Q: The target is a translation elongation factor EFTu-like domain-containing protein, with this sequence: MSEQLVGSVTHFFKGPSVAVVKVTEGHIDVGDRLHFVGHTTDFTETVSSMEVEHEKVEHAEAGDEIAIKVIDRARQHDQVFRVVSDE

The starting design is a 91-residue minibinder: SLAELEVEKAETKAAKEETKNDIVFYIRLLKYNEAQLVVEKARAKGKEERARLEKAKEDVQDAKDDIAYYKSLLRYLKRKLVRVRAEIAAQ

In silico complex, binder last:
């Protein structure tokens, strides 16, 4: 299984269970699997929806900052990798 | 023999004194270990209190962040309502 670094976590909102990801490389699409990695963080999440300024979007590129629903706590500066499906 | 009896008495007295010294030694050792236990319990409790404080700080920050998130969402929804009402009025 290979992974591509696509960004990092800038915020986490516990109540809505949302992580904000600044995309720095590549892209993220709805349906992608994202691997969140940090000192206390290691989980994988399928992107069920994404939002920019509370509006749903289907695609994000480098430079975008997006909100993604997650099942576990993410922390600021956690690395975000897109799982590449060539496995 | 009178000499053998004197040696036996001396040996018994020495054993008695050695036992008394051992008792004193182990009482002091016990007190030392009891004092060390008190110190270690206090240190462990201090670590628990610091951990509890850090969790509470995180919980407070989480609540502040959630409030900011929901305020942002409310502003968005109010703007959306204005837009929808304007669209209806233009029909």
């Amino acid at each position: 299984m290979s992974e591509q670094l696509v960004g990092s976590v800038t915020h986490f909102f516990k109540g809505p269970s949302v992580a904000v990801v600044k995309v720095t490389e590549g892209h993220i699409d709805v349906g992608d699997r994202l691997h969140f990695v940090g000192h206390t963080t290691d989980f994988t999440e399928t992107v069920s929806s994404m939002e920019v300024e509370h509006e749903k979007v289907e695609h994000a590129e480098a430079g975008d900052e997006i909100a993604i629903k997650v099942i576990d706590r993410a922390r600021q500066h956690d690395q975000v990798f897109r799982v590449v499906s060539d496995e | 023999s009178l000499a053998e009896l004197e040696v036996e008495k001396a040996e018994t007295k020495a054993a008695k004194e050695e036992t008394k010294n051992d008792i004193v030694f182990y009482i002091r050792l016990l007190k030392y270990n009891e004092a060390q236990l008190v110190v270690e319990k206090a240190r462990a409790k201090g670590k628990e209190e610091r951990a509890r404080l850090e969790k509470a700080k995180e919980d407070v920050q989480d609540a502040k962040d959630d409030i900011a998130y929901y305020k942002s969402l409310l502003r968005y929804l109010k703007r959306k309502l204005v837009r929808v009402r304007a669209e209806i009025a233009a029909q």

Where do they meet?

A: The binder's second helix lies across target strand residues His11, Phe12, Phe13 and Val18, and loops carrying Lys14 to Pro16, Glu53 to Glu55, Arg73 and Arg75. All structures and binding effects here are computed, not measured. Each round makes substitutions in the best binder so far, called the template.

Q: The first round is D66I. Binder Asp66 hydrogen-bonds to the backbone of target Lys14 and Gly15. Would this be a step backward?

A: Yes, predicted binding worsens greatly, and the starting design remains the template. The variant cannot be placed on the target with confidence. Isoleucine's side chain cannot hydrogen-bond, so it probably leaves the loop's backbone amides without a partner.

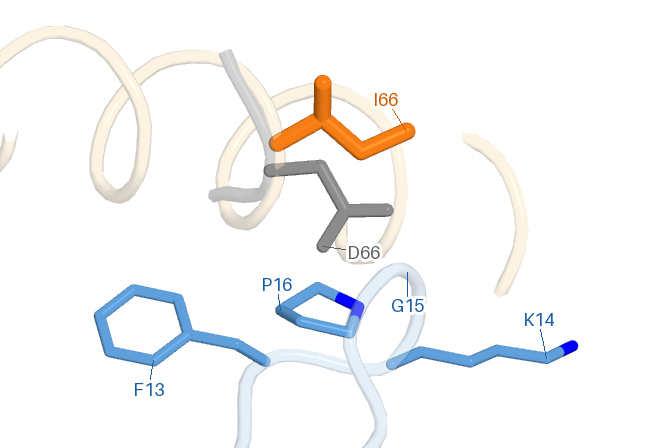
D66I beside target Phe13 to Pro16, with the old side chain gray, the new one orange and target residues blue. Each close-up shows one of several predicted models, with close polar atoms joined by dashes; the text goes by what most predictions agree on, which may be fewer bonds.

Q: In D22L/Y32K, neither original residue, both on the binder's first helix, steadily touches the target. Does the variant bind less or more avidly than the template?

A: More avidly, by prediction, so it becomes the template. The new residues make no steady contact either, but binder Asp65 gains a hydrogen bond to target His11, and binder Lys55 no longer sits near the similarly charged target Lys14. Leucine and lysine both favor helices and may steady the fold, though their contributions cannot be separated.

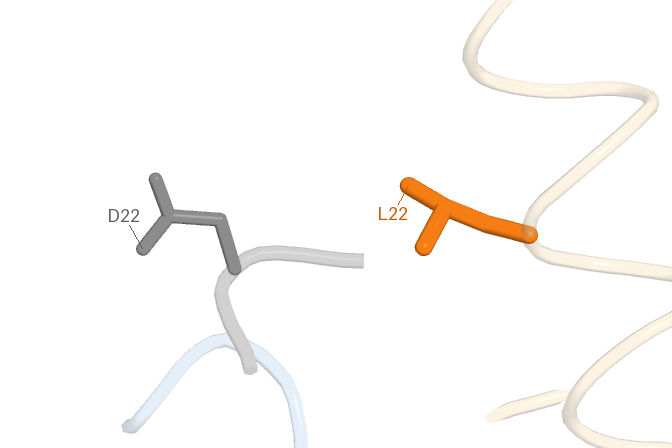
D22L, with the old binder laid onto the new pose and no target residue close enough to draw.

Q: Binder Tyr76 rests against target His54 and Glu55 and hydrogen-bonds to the latter, which also forms a salt bridge with binder Arg83. Would Y76F/R83E hurt the grip?

A: No, modelled binding holds about steady, and the template is unchanged. Phe76 keeps the packing without the hydrogen bond, while Glu83 has no lasting contact. These polar links to target Glu55 seem dispensable, perhaps because water competes for them.

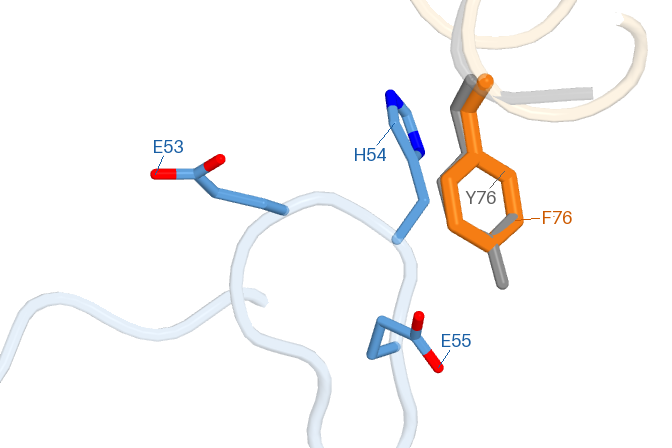
Y76F beside target Glu53, His54 and Glu55.

Q: E58Y/D66E replaces binder Glu58, which lies against target Arg73 and pairs with its charge and that of Arg75, along with the loop-binding Asp66. Is this a stronger binder than the template?

A: No, it is predicted to be far weaker and is dropped. No reliable bound arrangement emerges. Tyrosine removes a charge suited to the arginines, and glutamate may be too long for the loop, but either substitution could be responsible.

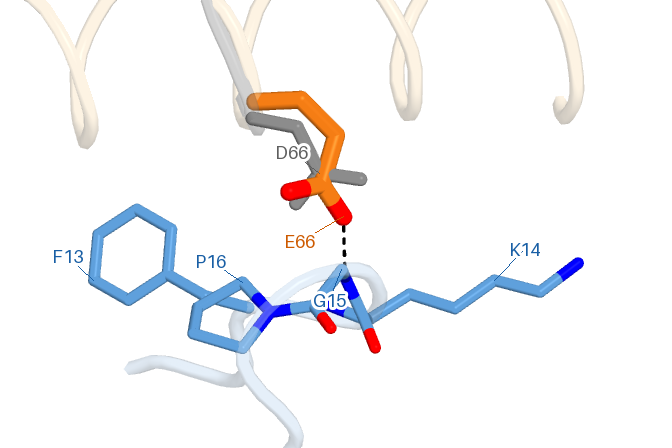
D66E beside target Phe13, Lys14, Gly15 and Pro16.

Q: Binder Leu73 presses against target His54 and also makes a backbone hydrogen bond with it. Would L73N set the binder back?

A: Yes, computed binding worsens, so leucine stays. Asn73 still touches the histidine and hydrogen-bonds to it. A small polar amide probably covers the ring less well than leucine's hydrocarbon and costs more to pull out of water.

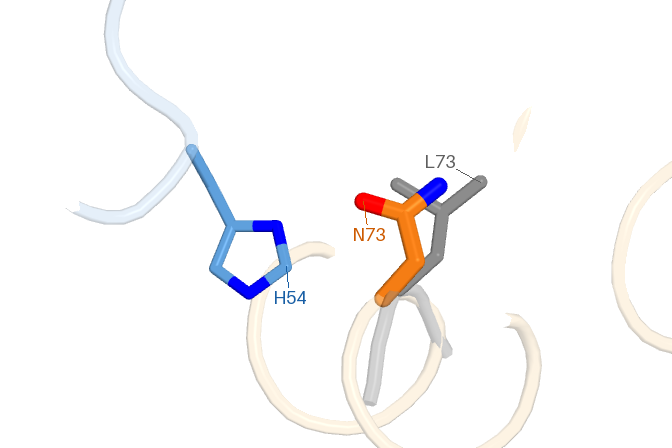
L73N beside target His54.

Q: Y76H returns to the binder tyrosine lying against target His54 and Glu55. Is binding less or more avid than the template's?

A: About equally avid in the prediction, and tyrosine is kept. His76 preserves the packing and the hydrogen bond to target Glu55. Elsewhere, binder Tyr26 meets target Gly15 and binder Arg83 loses its salt bridge. A flat ring may be all that position 76 needs.

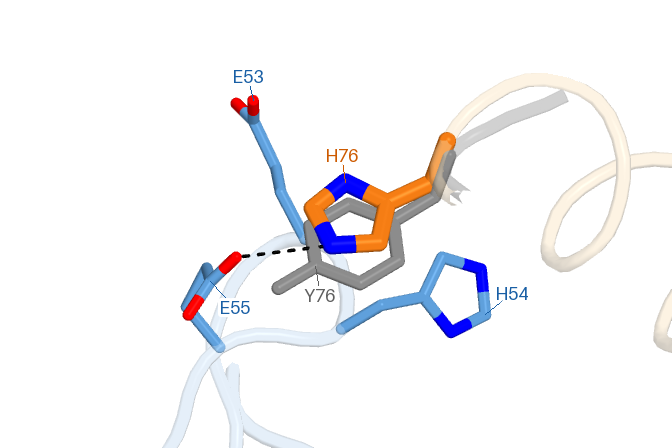
Y76H beside target Glu53, His54 and Glu55.

Q: Binder Tyr70 sits against target Pro16. Would Y70L loosen the binder's hold?

A: Yes, it is expected to weaken binding and is not carried forward. Leu70 has no steady target contact, and the backbone hydrogen bond between binder Leu73 and target His54 disappears. Proline rings stack well on aromatic faces, which a shorter, branched leucine probably cannot imitate.

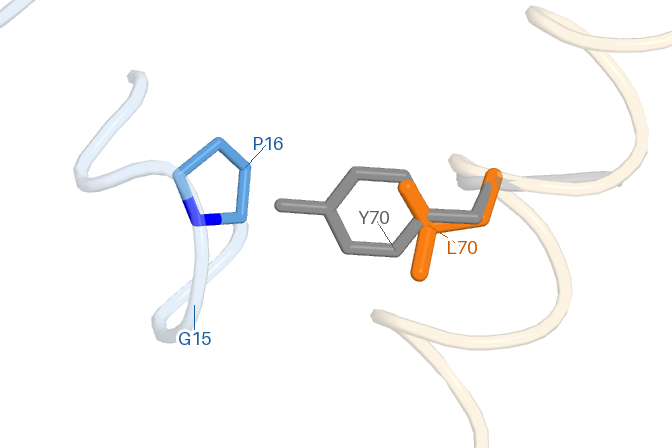
Y70L beside target Gly15 and Pro16.

Q: Its neighbor, binder Tyr69, touches target Phe13, Pro16 and His54. Is Y69L a stronger binder than the template?

A: No, the two are predicted to be roughly equivalent, so the template stands. Leu69 reaches Phe13 and Pro16 but not His54. Binder Tyr26 again meets target Gly15, and binder Arg83 parts from target Glu55. Hydrophobic bulk seems sufficient here, so the same substitution can have different effects at adjacent positions.

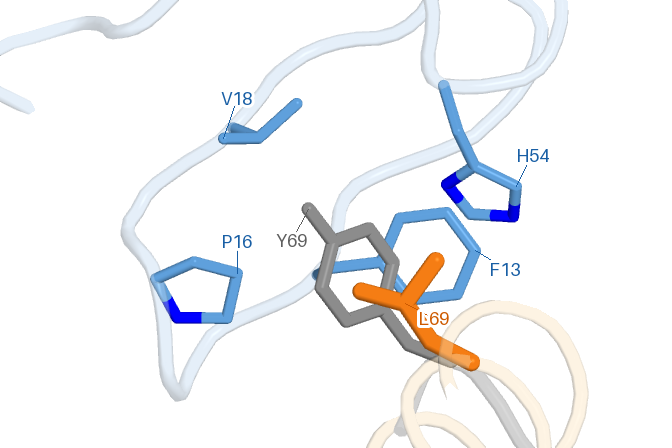
Y69L among target Phe13, Pro16, Val18 and His54.

Q: L73P replaces the binder leucine that covers target His54. Would that be a step backward?

A: Yes, a large one in predicted binding, and it is set aside. Pro73 still touches His54, but the backbone hydrogen bond goes, as does the bond from binder Ser72 to that histidine. Target Glu55 loses its packing with binder Tyr76 and its salt bridge with binder Arg83. Proline lacks the amide hydrogen a helix relies on, so it probably distorts this whole stretch.

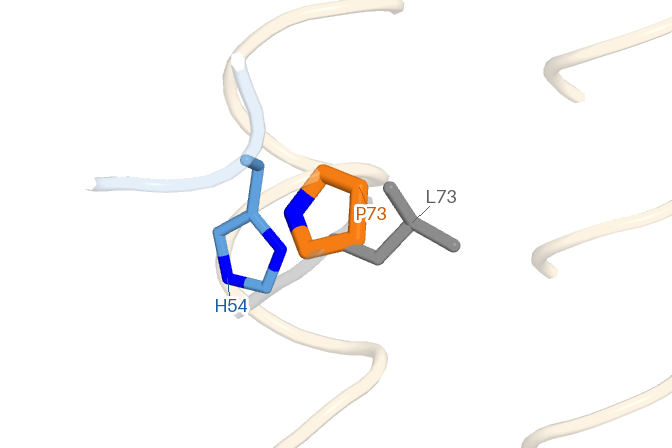
L73P beside target His54.

Q: D66Y puts tyrosine where the binder's aspartate holds the backbone of target Lys14 and Gly15. Does it bind less or more avidly than the template?

A: Far less avidly, as modelled, so aspartate stays. There is no trustworthy complex from which to read contacts. The ring may crowd the loop, although the shared problem with isoleucine, glutamate and tyrosine is more likely the loss of a short, well-placed carboxylate.

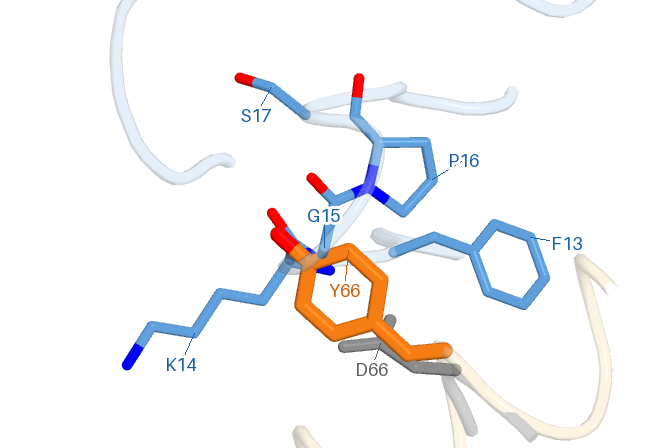
D66Y laid onto the earlier design's pose, beside target Phe13 to Ser17.

Q: D65E/D66P changes that same aspartate together with binder Asp65, which hydrogen-bonds to target His11 and leans on Phe13. Would the pair hurt the grip?

A: Yes, predicted binding falls sharply, and neither is kept. The binder's placement becomes uncertain. Proline removes the loop-binding carboxylate and may bend the helix, but this round cannot show how much D65E adds.

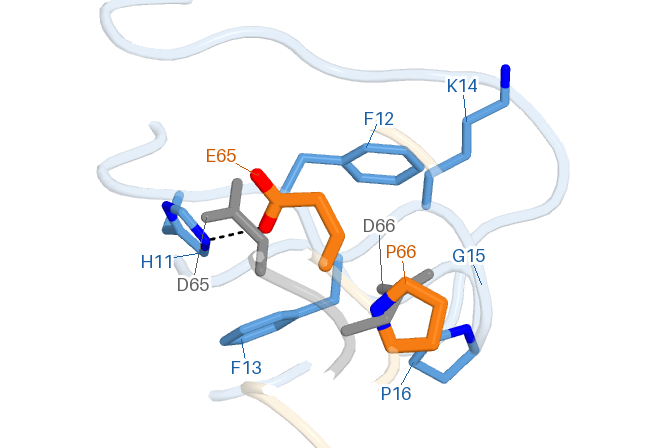
D65E/D66P beside target His11 to Pro16.

Q: Binder Glu4, early in the first helix, has no regular contact with the target. Is E4A a stronger binder than the template?

A: Yes, it is computed to be stronger, and E4A joins the template. Ala4 makes no steady contact either, and binder Leu73 loses its backbone hydrogen bond with target His54. The contacts do not explain the gain, though alanine's preference for helices might contribute.

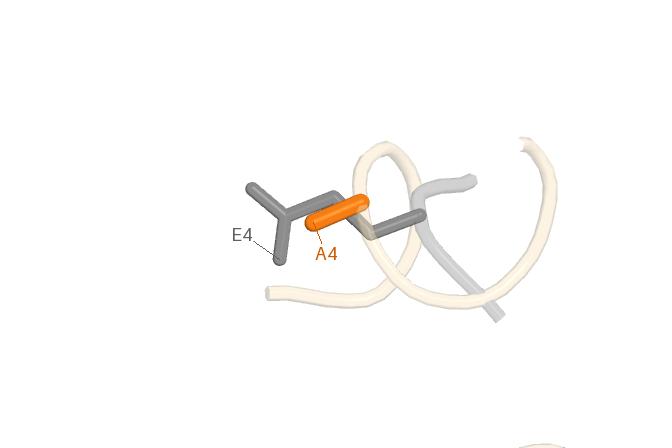
E4A, with no target residue near enough to draw.

Q: Y69Q/S72Y alters binder Tyr69, against target Phe13, Pro16 and His54, and binder Ser72, which hydrogen-bonds to that histidine. Would the binder lose ground?

A: Yes, expected binding is far worse, and the template stays. No dependable binding position is found. Glutamine may cover the hydrophobic patch less well than tyrosine or leucine, and a large ring may not fit in serine's place. Neither can be blamed alone.

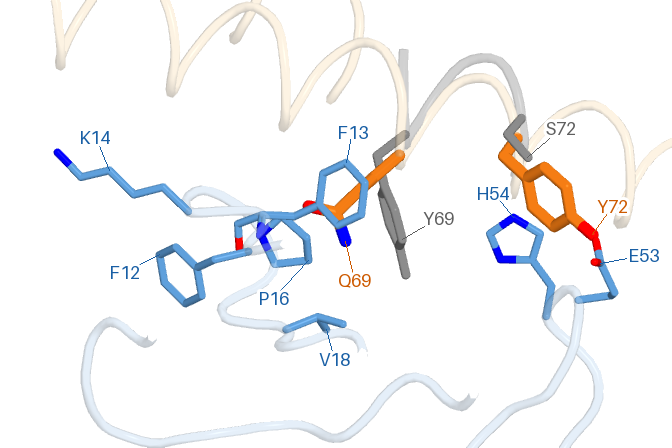
Y69Q/S72Y laid onto the earlier design's pose, near target Phe13, Pro16, Val18 and His54.

Q: Y70F takes the hydroxyl off the binder ring that meets target Pro16. Is the result less or more avid than the template?

A: About equally avid, by prediction, so tyrosine remains. Phe70 keeps the contact with Pro16. Since leucine loses it, the aromatic ring appears to matter much more than the hydroxyl.

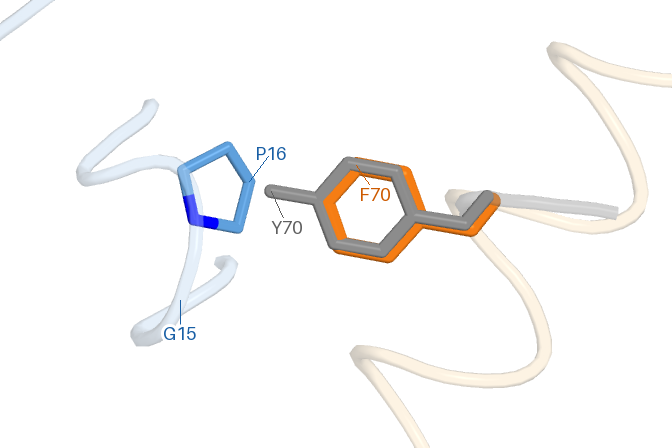
Y70F beside target Gly15 and Pro16.

Q: Binder Glu49 is on the second helix but has no stable partner on the target. Would E49G weaken the hold?

A: No, it is predicted to improve it, and E49G enters the template. Gly49 has no stable partner either. Glycine usually destabilizes helices, and the contacts offer no explanation for this result.

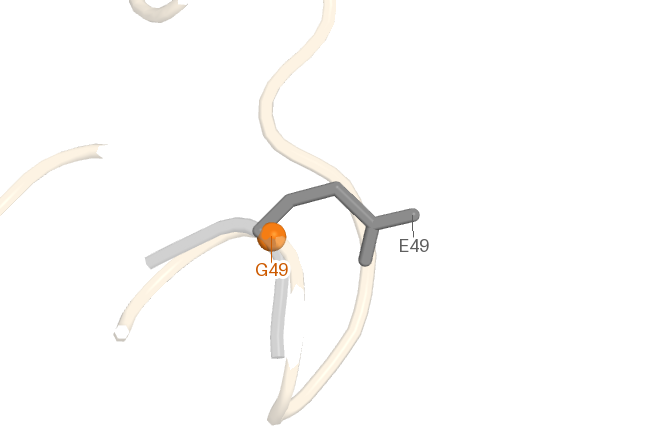
E49G, with no target residue within drawing distance.

Q: D65E/S72T lengthens binder Asp65, next to target His11 and Phe13, and adds a methyl group to binder Ser72, bonded to target His54. Is this stronger than the template?

A: No, it is modelled as far weaker and is discarded. Glu65 touches His11 and Phe13 but lacks the hydrogen bond, while Thr72 keeps its bond to His54. The longer acid may overshoot His11, or branched threonine may suit the helix poorly. Their effects cannot be told apart, but even conservative substitutions can be costly.

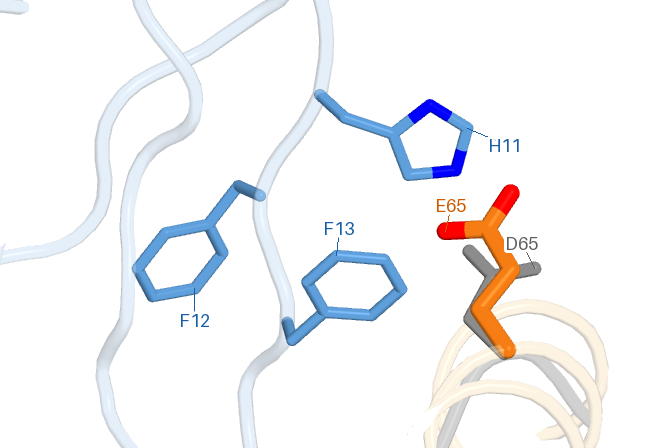
D65E beside target His11, Phe12 and Phe13.

Q: E58W/D65V replaces the binder acid paired with target Arg73 and Arg75, and the one meeting target His11 and Phe13. Would that be a step backward?

A: Yes, predicted binding worsens greatly, and the template is retained. Trp58 only grazes Arg75 and forms no salt bridge. Val65 stays against Phe13 without bonding to His11. Hydrophobic bulk seems a poor replacement for these polar interactions, though the loss cannot be divided between the positions.

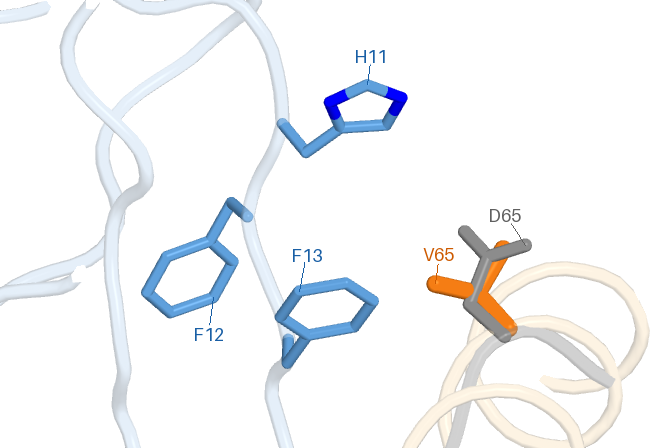
D65V beside target His11, Phe12 and Phe13.

Q: Which design is best overall?

A: The one carrying E4A/D22L/Y32K/E49G, which has a confidently modelled interface and is predicted to bind far better than the start: SLAALEVEKAETKAAKEETKNLIVFYIRLLKKNEAQLVVEKARAKGKEGRARLEKAKEDVQDAKDDIAYYKSLLRYLKRKLVRVRAEIAAQ

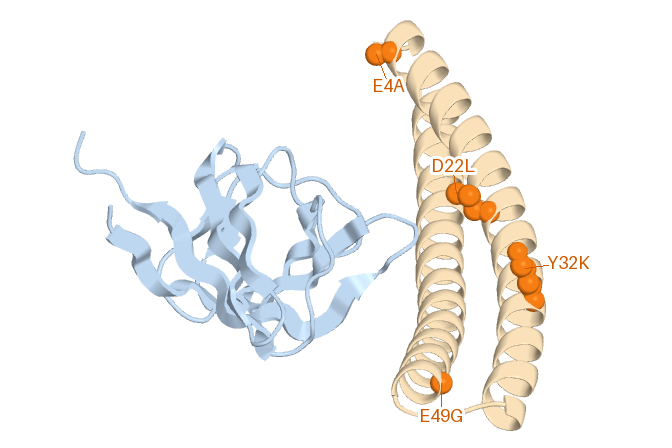
The whole final complex, with the target pale blue, the binder pale orange and side chains that differ from the start as orange spheres.

Q: What does this target want from a binder?

A: The predictions favor an unbroken helix with an acidic stretch followed by a largely hydrophobic one. Binder Asp66, against the backbone of target Lys14 and Gly15, has the clearest support, since every variant replacing it fares far worse. Binder Glu58 and Asp62 complement the target's arginines, while binder Asp65 and Ser72 bond to target His11 and His54, respectively. Keeping them looks prudent, although Asp62 is never varied and the others change only in pairs.

For packing, the predictions favor a hydrophobic side chain at binder position 69 over target Phe13 and Pro16, an aromatic ring at 70 against Pro16, and leucine at 73 against His54. Binder position 76 accepts several rings, and the polar links to target Glu55 appear optional. They disfavor proline in the contact stretch and stripping the interface of its acids. All the predicted gains come from positions without steady target contact, so the favored course is to preserve the binding face and vary the scaffold around it.